Replacements in a nanobody directed at a C-deglycosylation enzyme beta subunit

The target is the C-deglycosylation enzyme beta subunit from Alphaproteobacteria.

Target sequence: MMDNKMICTEQFENVVEEGKAVGFSFLGRLPYYRGLGLSMVEDIQVSVDGEQIAREDVRFSVRGKTYTLDEMETVYDDRWNFGEKATIIALKEGGLTPGKHKIEFAVRMRVSYLPFVPTTKDTKELDLAA

Starting nanobody, numbered sequentially along the chain: EVQLVESGGGLVQPGGSLRLSCAASGRTDSIVLNGWFRQAPGKGRELVASIWVLSGVEYYPDSVEGRFTISRDNAKRMVYLQMNSLRAEDTAVYYCAAVVDLGDRKPSMYWGQGTQVTVSS

Modelled complex:
């Protein structure tokens, strides 16, 4: 049975490059009824504590490959598999302070057989370890 | 094939509530998404609620979020739309919809005939 949660509680971490926090990451699932081609991901929206992360600052990573959202639009030969956890990366100078943060996570899907753009959304409070 | 029949529409005052019902029959075990759409005179059909069958994840556009709630009763093959804090701009014909995926072709979308909701003082 598919879990109706998109935000996973494990592996909520700052992203560190050259000793500096450059953002944060969390694991996400797409609660779609099947796998979704990466090119069908129209948008990923991330907010932390009410602040929306710019589209150009969001990264998607699955099975060792990391993409910007613009790069994903042309990936026709790879998928977000059913139930697969992807790493969602949000660039934010200095990362997050330890403690509780409210994460909002939404995915818009480009699906030609529907007369609307399906969006799935989750909101969860995650605890960043010190 | 899936058949959908809406009920529960009517006339209501601003600030009032209505609950719409959608009875589904036929091959309902292949429904992957249920939705409610509305169409005001002179406008296109717009989504007002959807629910993915497996995950139970709901979606609402900003115009109705916090006021409308979609739900399912699988045992009764029913889909509901609870509409609270109704406004004149919610006046429309409301349609129940279902997306069916049989796995061997493109998913198909099925519609009910619609039920009128009128919000007027």
């Amino acid at each position: 049975m598919m879990d109706n949660k998109m935000i996973c509680t494990e592996q909520f971490e700052n992203v560190v490059e050259e000793g500096k926090a450059v953002g944060f990451s969390f694991l996400g699932r797409l609660p779609y009824y099947r796998g979704l081609g990466l090119s069908m991901v129209e948008d990923i929206q991330v907010s932390v504590d009410g602040e929306q992360i710019a589209r150009e600052d969001v990264r998607f990573s699955v099975r060792g490959k990391t993409y910007t959202l613009d790069e994903m639009e042309t990936v026709y030969d790879d998928r977000w598999n059913f139930g697969e956890k992807a790493t969602i990366i949000a660039l934010k100078e200095g990362g997050l302070t330890p403690g509780k943060h409210k994460i909002e996570f939404a995915v818009r899907m480009r699906v030609s057989y529907l007369p609307f753009v399906p969006t799935t959304k989750d909101t969860k409070e995650l605890d960043l370890a010190a | 094939e899936v058949q959908l029949v809406e009920s529960g529409g009517g006339l209501v005052q601003p600030g009032g509530s209505l609950r719409l019902s959608c009875a589904a029959s036929g091959r309902t075990d292949s429904i992957v998404l249920n939705g409610w759409f509305r169409q005001a005179p002179g406008k296109g059909r717009e989504l007002v609620a959807s629910i993915w069958v497996l995950s139970g994840v709901e979606y609402y556009p900003d115009s109705v979020e916090g006021r409308f709630t979609i739900s399912r009763d699988n045992a009764k093959r029913m889909v509901y739309l609870q509409m609270n804090s109704l406004r004149a701009e919610d006046t429309a014909v409301y349609y129940c919809a279902a997306v069916v995926d049989l796995g061997d072709r493109k998913p198909s979308m099925y519609w009910g005939q619609g039920t009128q909701v009128t919000v007027s003082s």

All structures and binding effects described here, however plausible, are computed predictions and have not been measured.

Trial 1. If D101G is made in the starting nanobody, which is the first baseline, binding is predicted to worsen. In CDR3, D101 forms a salt bridge with target R34 and both hydrogen-bonds to and packs against target Y33. Glycine has no side chain to supply these interactions, which probably explains the loss, although the variant cannot be placed reliably on the target.

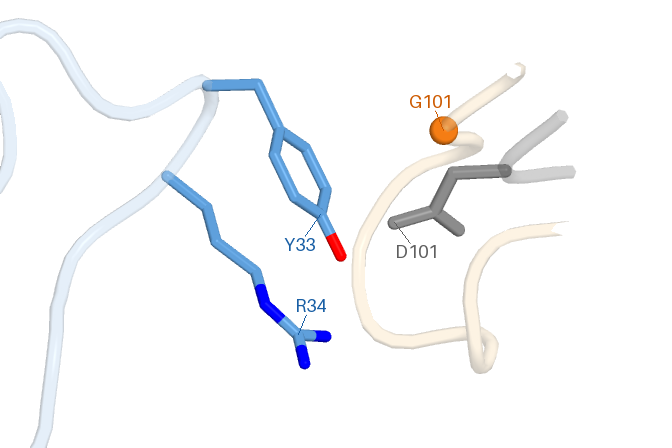
D101G beside target Y33 and R34, with the old side chain in gray, the new in orange and target residues in blue. Here and below, any dashes link polar atoms that lie close in one sampled model; some don't hold up in repeat predictions, and the text doesn't count them.

Trial 2. The predicted consequence of S55N is roughly preserved binding. S55, in CDR2, only grazes target M2, D3, N4 and P31, so it may have little to lose in this setting. The position of the larger asparagine is uncertain, and the baseline keeps serine.

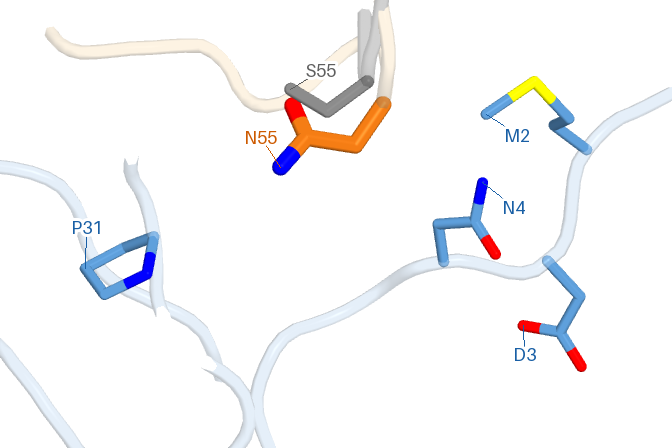
S55N with target M2, D3, N4 and P31.

Trial 3. When D101K is applied, binding is expected to weaken. Lysine puts a positive charge where the CDR3 aspartate pairs with target R34 and hydrogen-bonds to target Y33. No dependable structure emerges. Repulsion may contribute, but the glycine result suggests that losing the aspartate is costly in itself.

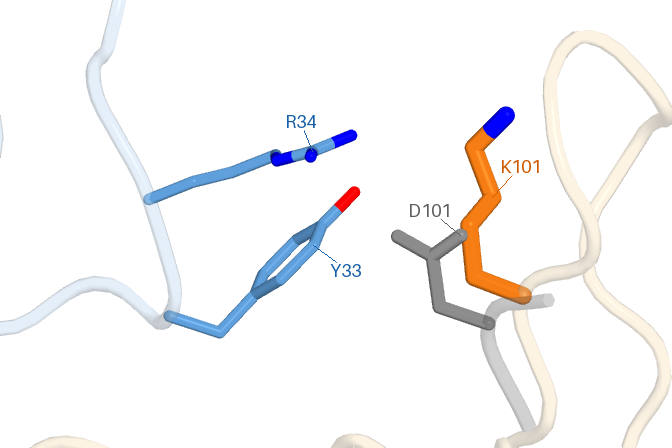
D101K with target Y33 and R34.

Trial 4. The Y59A+G103Q+P107E variant probably binds worse, according to the prediction. Alanine removes the CDR2 ring that rests on target T119, and glutamate replaces the rigid CDR3 proline lying against target Y113. G103, also in CDR3, has no consistent partner. Either packing loss could matter, but the bound arrangement is unresolved and the three effects cannot be separated.

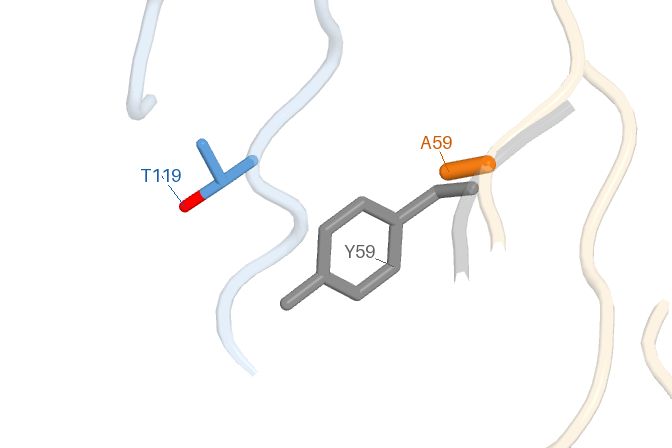
Y59A with target T119.

Trial 5. For the V57L+V99R+D101E variant, the computed strength of binding shrinks. In the baseline, CDR2 V57 meets target N4 and T120, CDR3 V99 meets target L114, and D101 engages target Y33 and R34. Arginine brings charge to a hydrophobic contact, while glutamate keeps its predecessor's charge but extends it by one carbon. Either might disturb the fit, though no trustworthy structure identifies the cause.

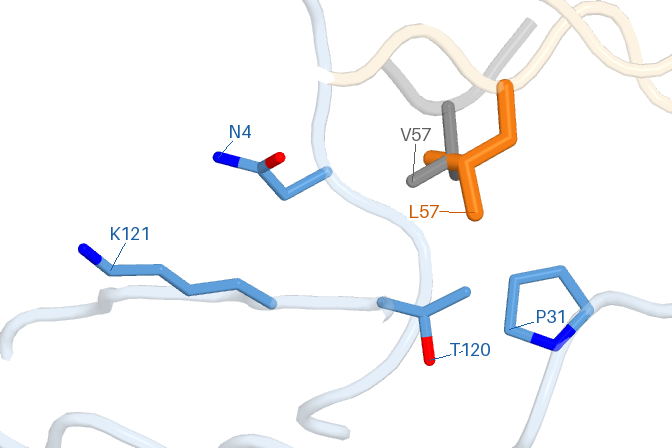
V57L with target N4, P31, T120 and K121.

Trial 6. If L33M+L54F+V57L is made, the nanobody is predicted to bind better. In CDR1, M33 packs against target F116, which leucine only brushes. In CDR2, F54 lies against target M2, Y32 and Y33, replacing marginal contacts with M2 and Y33. Binder L57 keeps target T120 and exchanges target N4 for K5 and M6. Elsewhere, binder W52 gains target P118 and binder M109 gains target F116. Fuller packing on a largely hydrophobic, aromatic surface is a likely explanation, but no single replacement can be credited. All three enter the baseline.

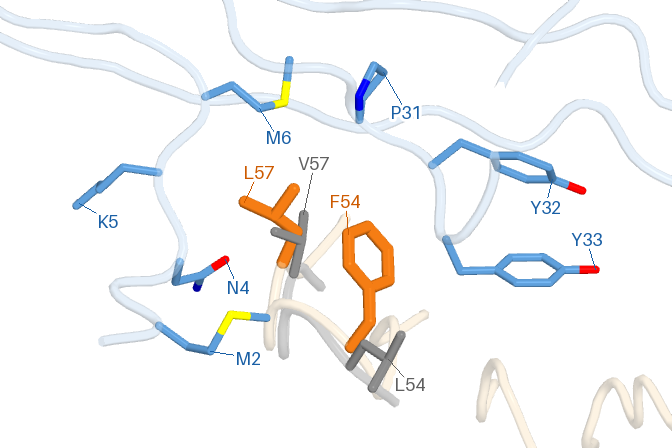
V57L and L54F with target M2, N4, K5, M6, P31, Y32 and Y33.

Trial 7. The modelled consequence of G56L+Y59L+G103D is weakened binding. Neither G56 in CDR2 nor G103 in CDR3 has a lasting target contact, whereas binder Y59 rests on target T119. Loss of the tyrosine ring, or of the backbone freedom that glycine allows, could be responsible. The variant has no reliable placement to distinguish these possibilities.

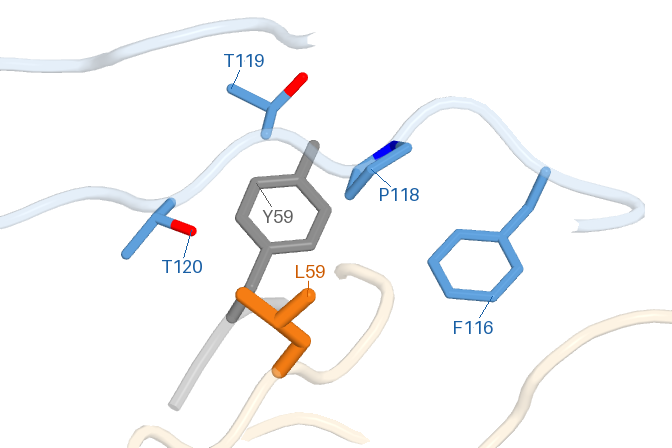
Y59L with target F116, P118, T119 and T120.

Trial 8. When S55T+L57I+P107A is applied, predicted binding weakens sharply. In the baseline, S55 skims target M2, L57 packs against target K5, M6 and T120, and P107 meets target Y113. Threonine and isoleucine both branch close to the backbone and may crowd CDR2, while alanine removes the proline's constraint on CDR3. These remain conjectures, since the new complex is poorly defined.

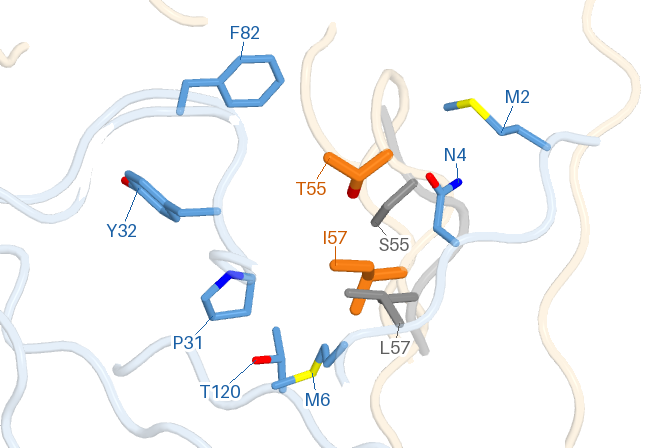
L57I and S55T with target M2, N4, M6, P31, Y32, F82 and T120.

Trial 9. The M33I variant is expected to bind the target worse. Methionine at this CDR1 position reaches target F116, but isoleucine holds no stable contact. Framework L47 also loses target F116, although binder W52 gains the target's M109 and T120. Since leucine here likewise makes little contact, the long, unbranched methionine seems better able to reach the surface, and it stays in the baseline.

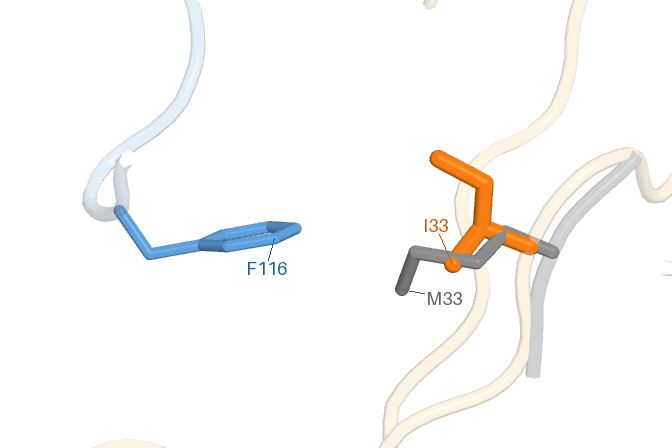
M33I with target F116.

Trial 10. For the V99W variant, the predicted strength of binding grows. Valine in CDR3 touches only target L114. Tryptophan retains that contact, packs against target Y113 and hydrogen-bonds to its backbone, suggesting that a broad ring with a hydrogen-bond donor suits this target loop. The nanobody also shifts: its M33 moves from target F116 to L114, its L47 gains target P115, and its W52 gains target Y113. Binder F37 and L57 release target F116 and K5, respectively. W99 joins the baseline.

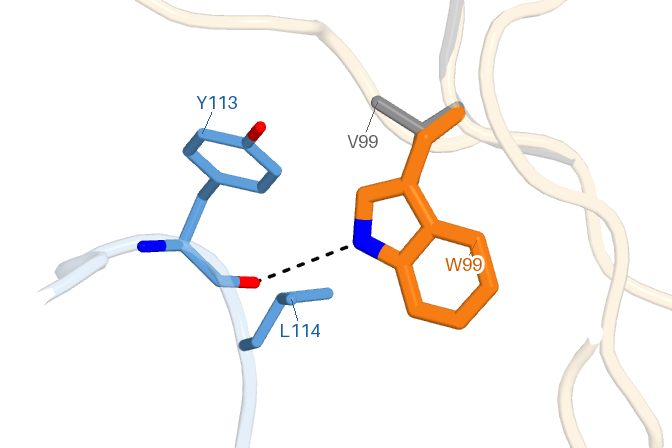
V99W with target Y113 and L114, the previous binder superimposed on the new pose.

Trial 11. The computed consequence of Y59F+D104E+K106R is weakened binding. Y59 in CDR2 now rests on target F116, as does its replacement. In CDR3, E104 adds a backbone hydrogen bond with target R34 where aspartate has no regular partner, and R106 packs against target Y113, which lysine scarcely reaches. Binder M33 regains target F116, but binder W52 loses target Y113 and P118. Those losses may outweigh the gains, though the contacts give no clear explanation.

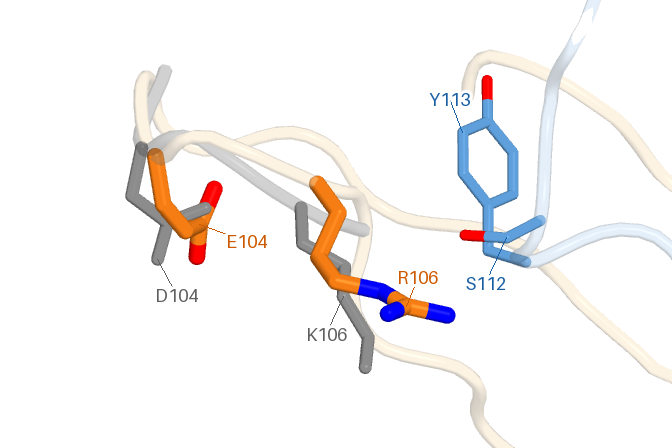
K106R and D104E with target S112 and Y113.

Trial 12. If S55N is made in the present baseline, binding is predicted to be much worse. S55 now packs against target M2, whereas asparagine only grazes target K5. Binder F54 also loses target M2, and binder W52 loses target Y113 and P118. New contacts from binder M33 to target F116 and from binder L57 to target K5 and M6 do not compensate. The same replacement is neutral in trial 2, so a small side chain may matter only once this part of CDR2 sits closely against the target.

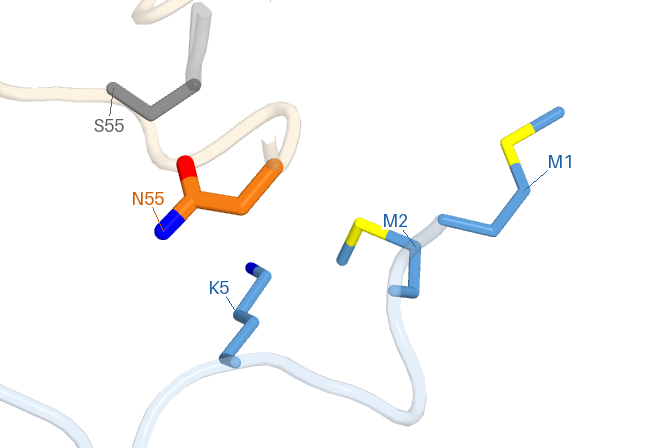
S55N with target M1, M2 and K5.

Trial 13. When F54D is applied, binding is expected to weaken greatly. The CDR2 phenylalanine lies against target M2, P31, Y32 and Y33. A short, charged aspartate probably cannot cover this patch and would be costly to bury there. No convincing bound arrangement is found for the variant.

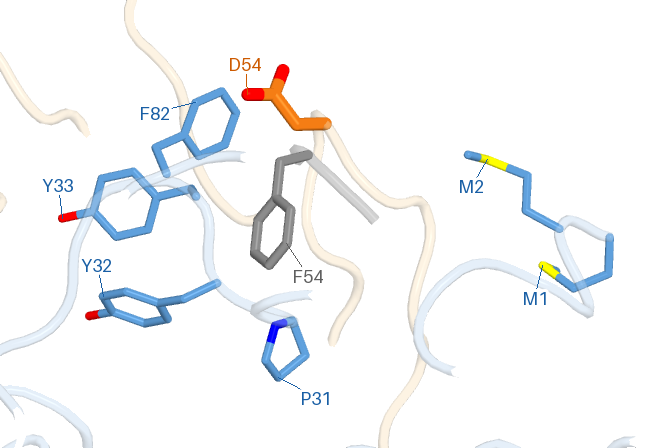
F54D with target M1, M2, P31, Y32, Y33 and F82.

Trial 14. The F54V+S55N+W99V variant probably binds far worse, as modelled. V54 keeps only target Y33 from the phenylalanine's patch, and N55 trades target M2 for glancing contacts with target L30, P31 and Y32. V99 retains target L114 but loses both the packing and the hydrogen bond at target Y113. The nanobody shifts, reversing the surrounding contact changes of trial 10. The result agrees with the single replacements at these positions, although each one's share is unknown.

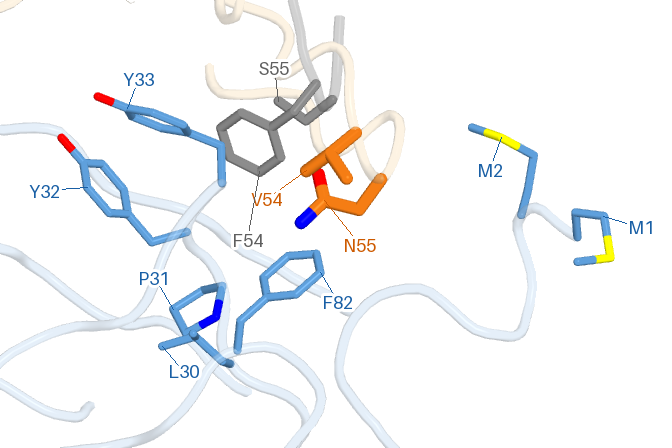
F54V and S55N with target M1, M2, L30, P31, Y32, Y33 and F82.

Trial 15. For the M109L variant, the computed strength of binding grows. At this CDR3 position, neither the baseline's methionine nor the new leucine maintains contact with the target, so the contacts do not explain the gain. L109 is carried forward.

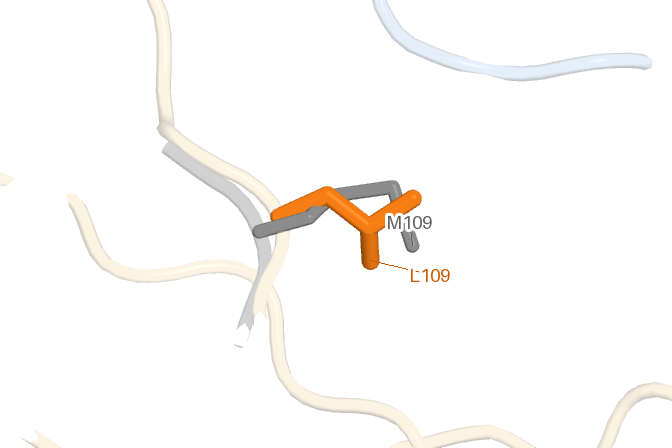
M109L, with no target residue near enough to be drawn.

The best design overall carries L33M+L54F+V57L+V99W+M109L. It is predicted to bind far better than the starting nanobody, with moderate confidence in the modelled interface.

Final sequence: EVQLVESGGGLVQPGGSLRLSCAASGRTDSIVMNGWFRQAPGKGRELVASIWVFSGLEYYPDSVEGRFTISRDNAKRMVYLQMNSLRAEDTAVYYCAAWVDLGDRKPSLYWGQGTQVTVSS

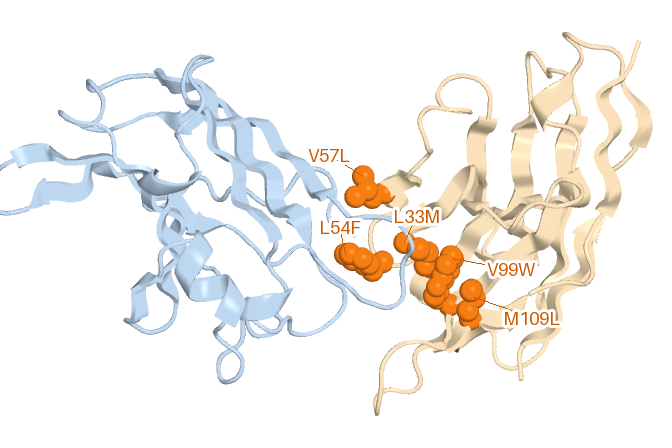
The final complex, with the target in pale blue, the binder in pale orange and side chains that differ from the start as orange spheres.

The predictions favor a binder that covers two target loops, P31 to R34 and Y113 to P118, with aromatic and hydrophobic side chains. On the first loop, they favor phenylalanine at binder position 54, supported by V32, and aspartate at 101 to pair with target Y33 and R34. On the second, they favor tryptophan at binder position 99 for packing and a backbone hydrogen bond, and a flexible methionine at 33, alongside binder L47, Y59 and P107. Binder W52 spans both loops, a small serine at 55 fits against target M2, and L57 rests on target T120. Leucine is preferred at binder position 109 for reasons that remain unclear.

The predictions disfavor glycine or lysine at binder position 101, aspartate at 54, isoleucine at 33, and asparagine at 55 once that position packs against the target. Replacing binder Y59 or P107 also accompanies weaker predicted binding, but only combinations are tested, so that caution is less certain.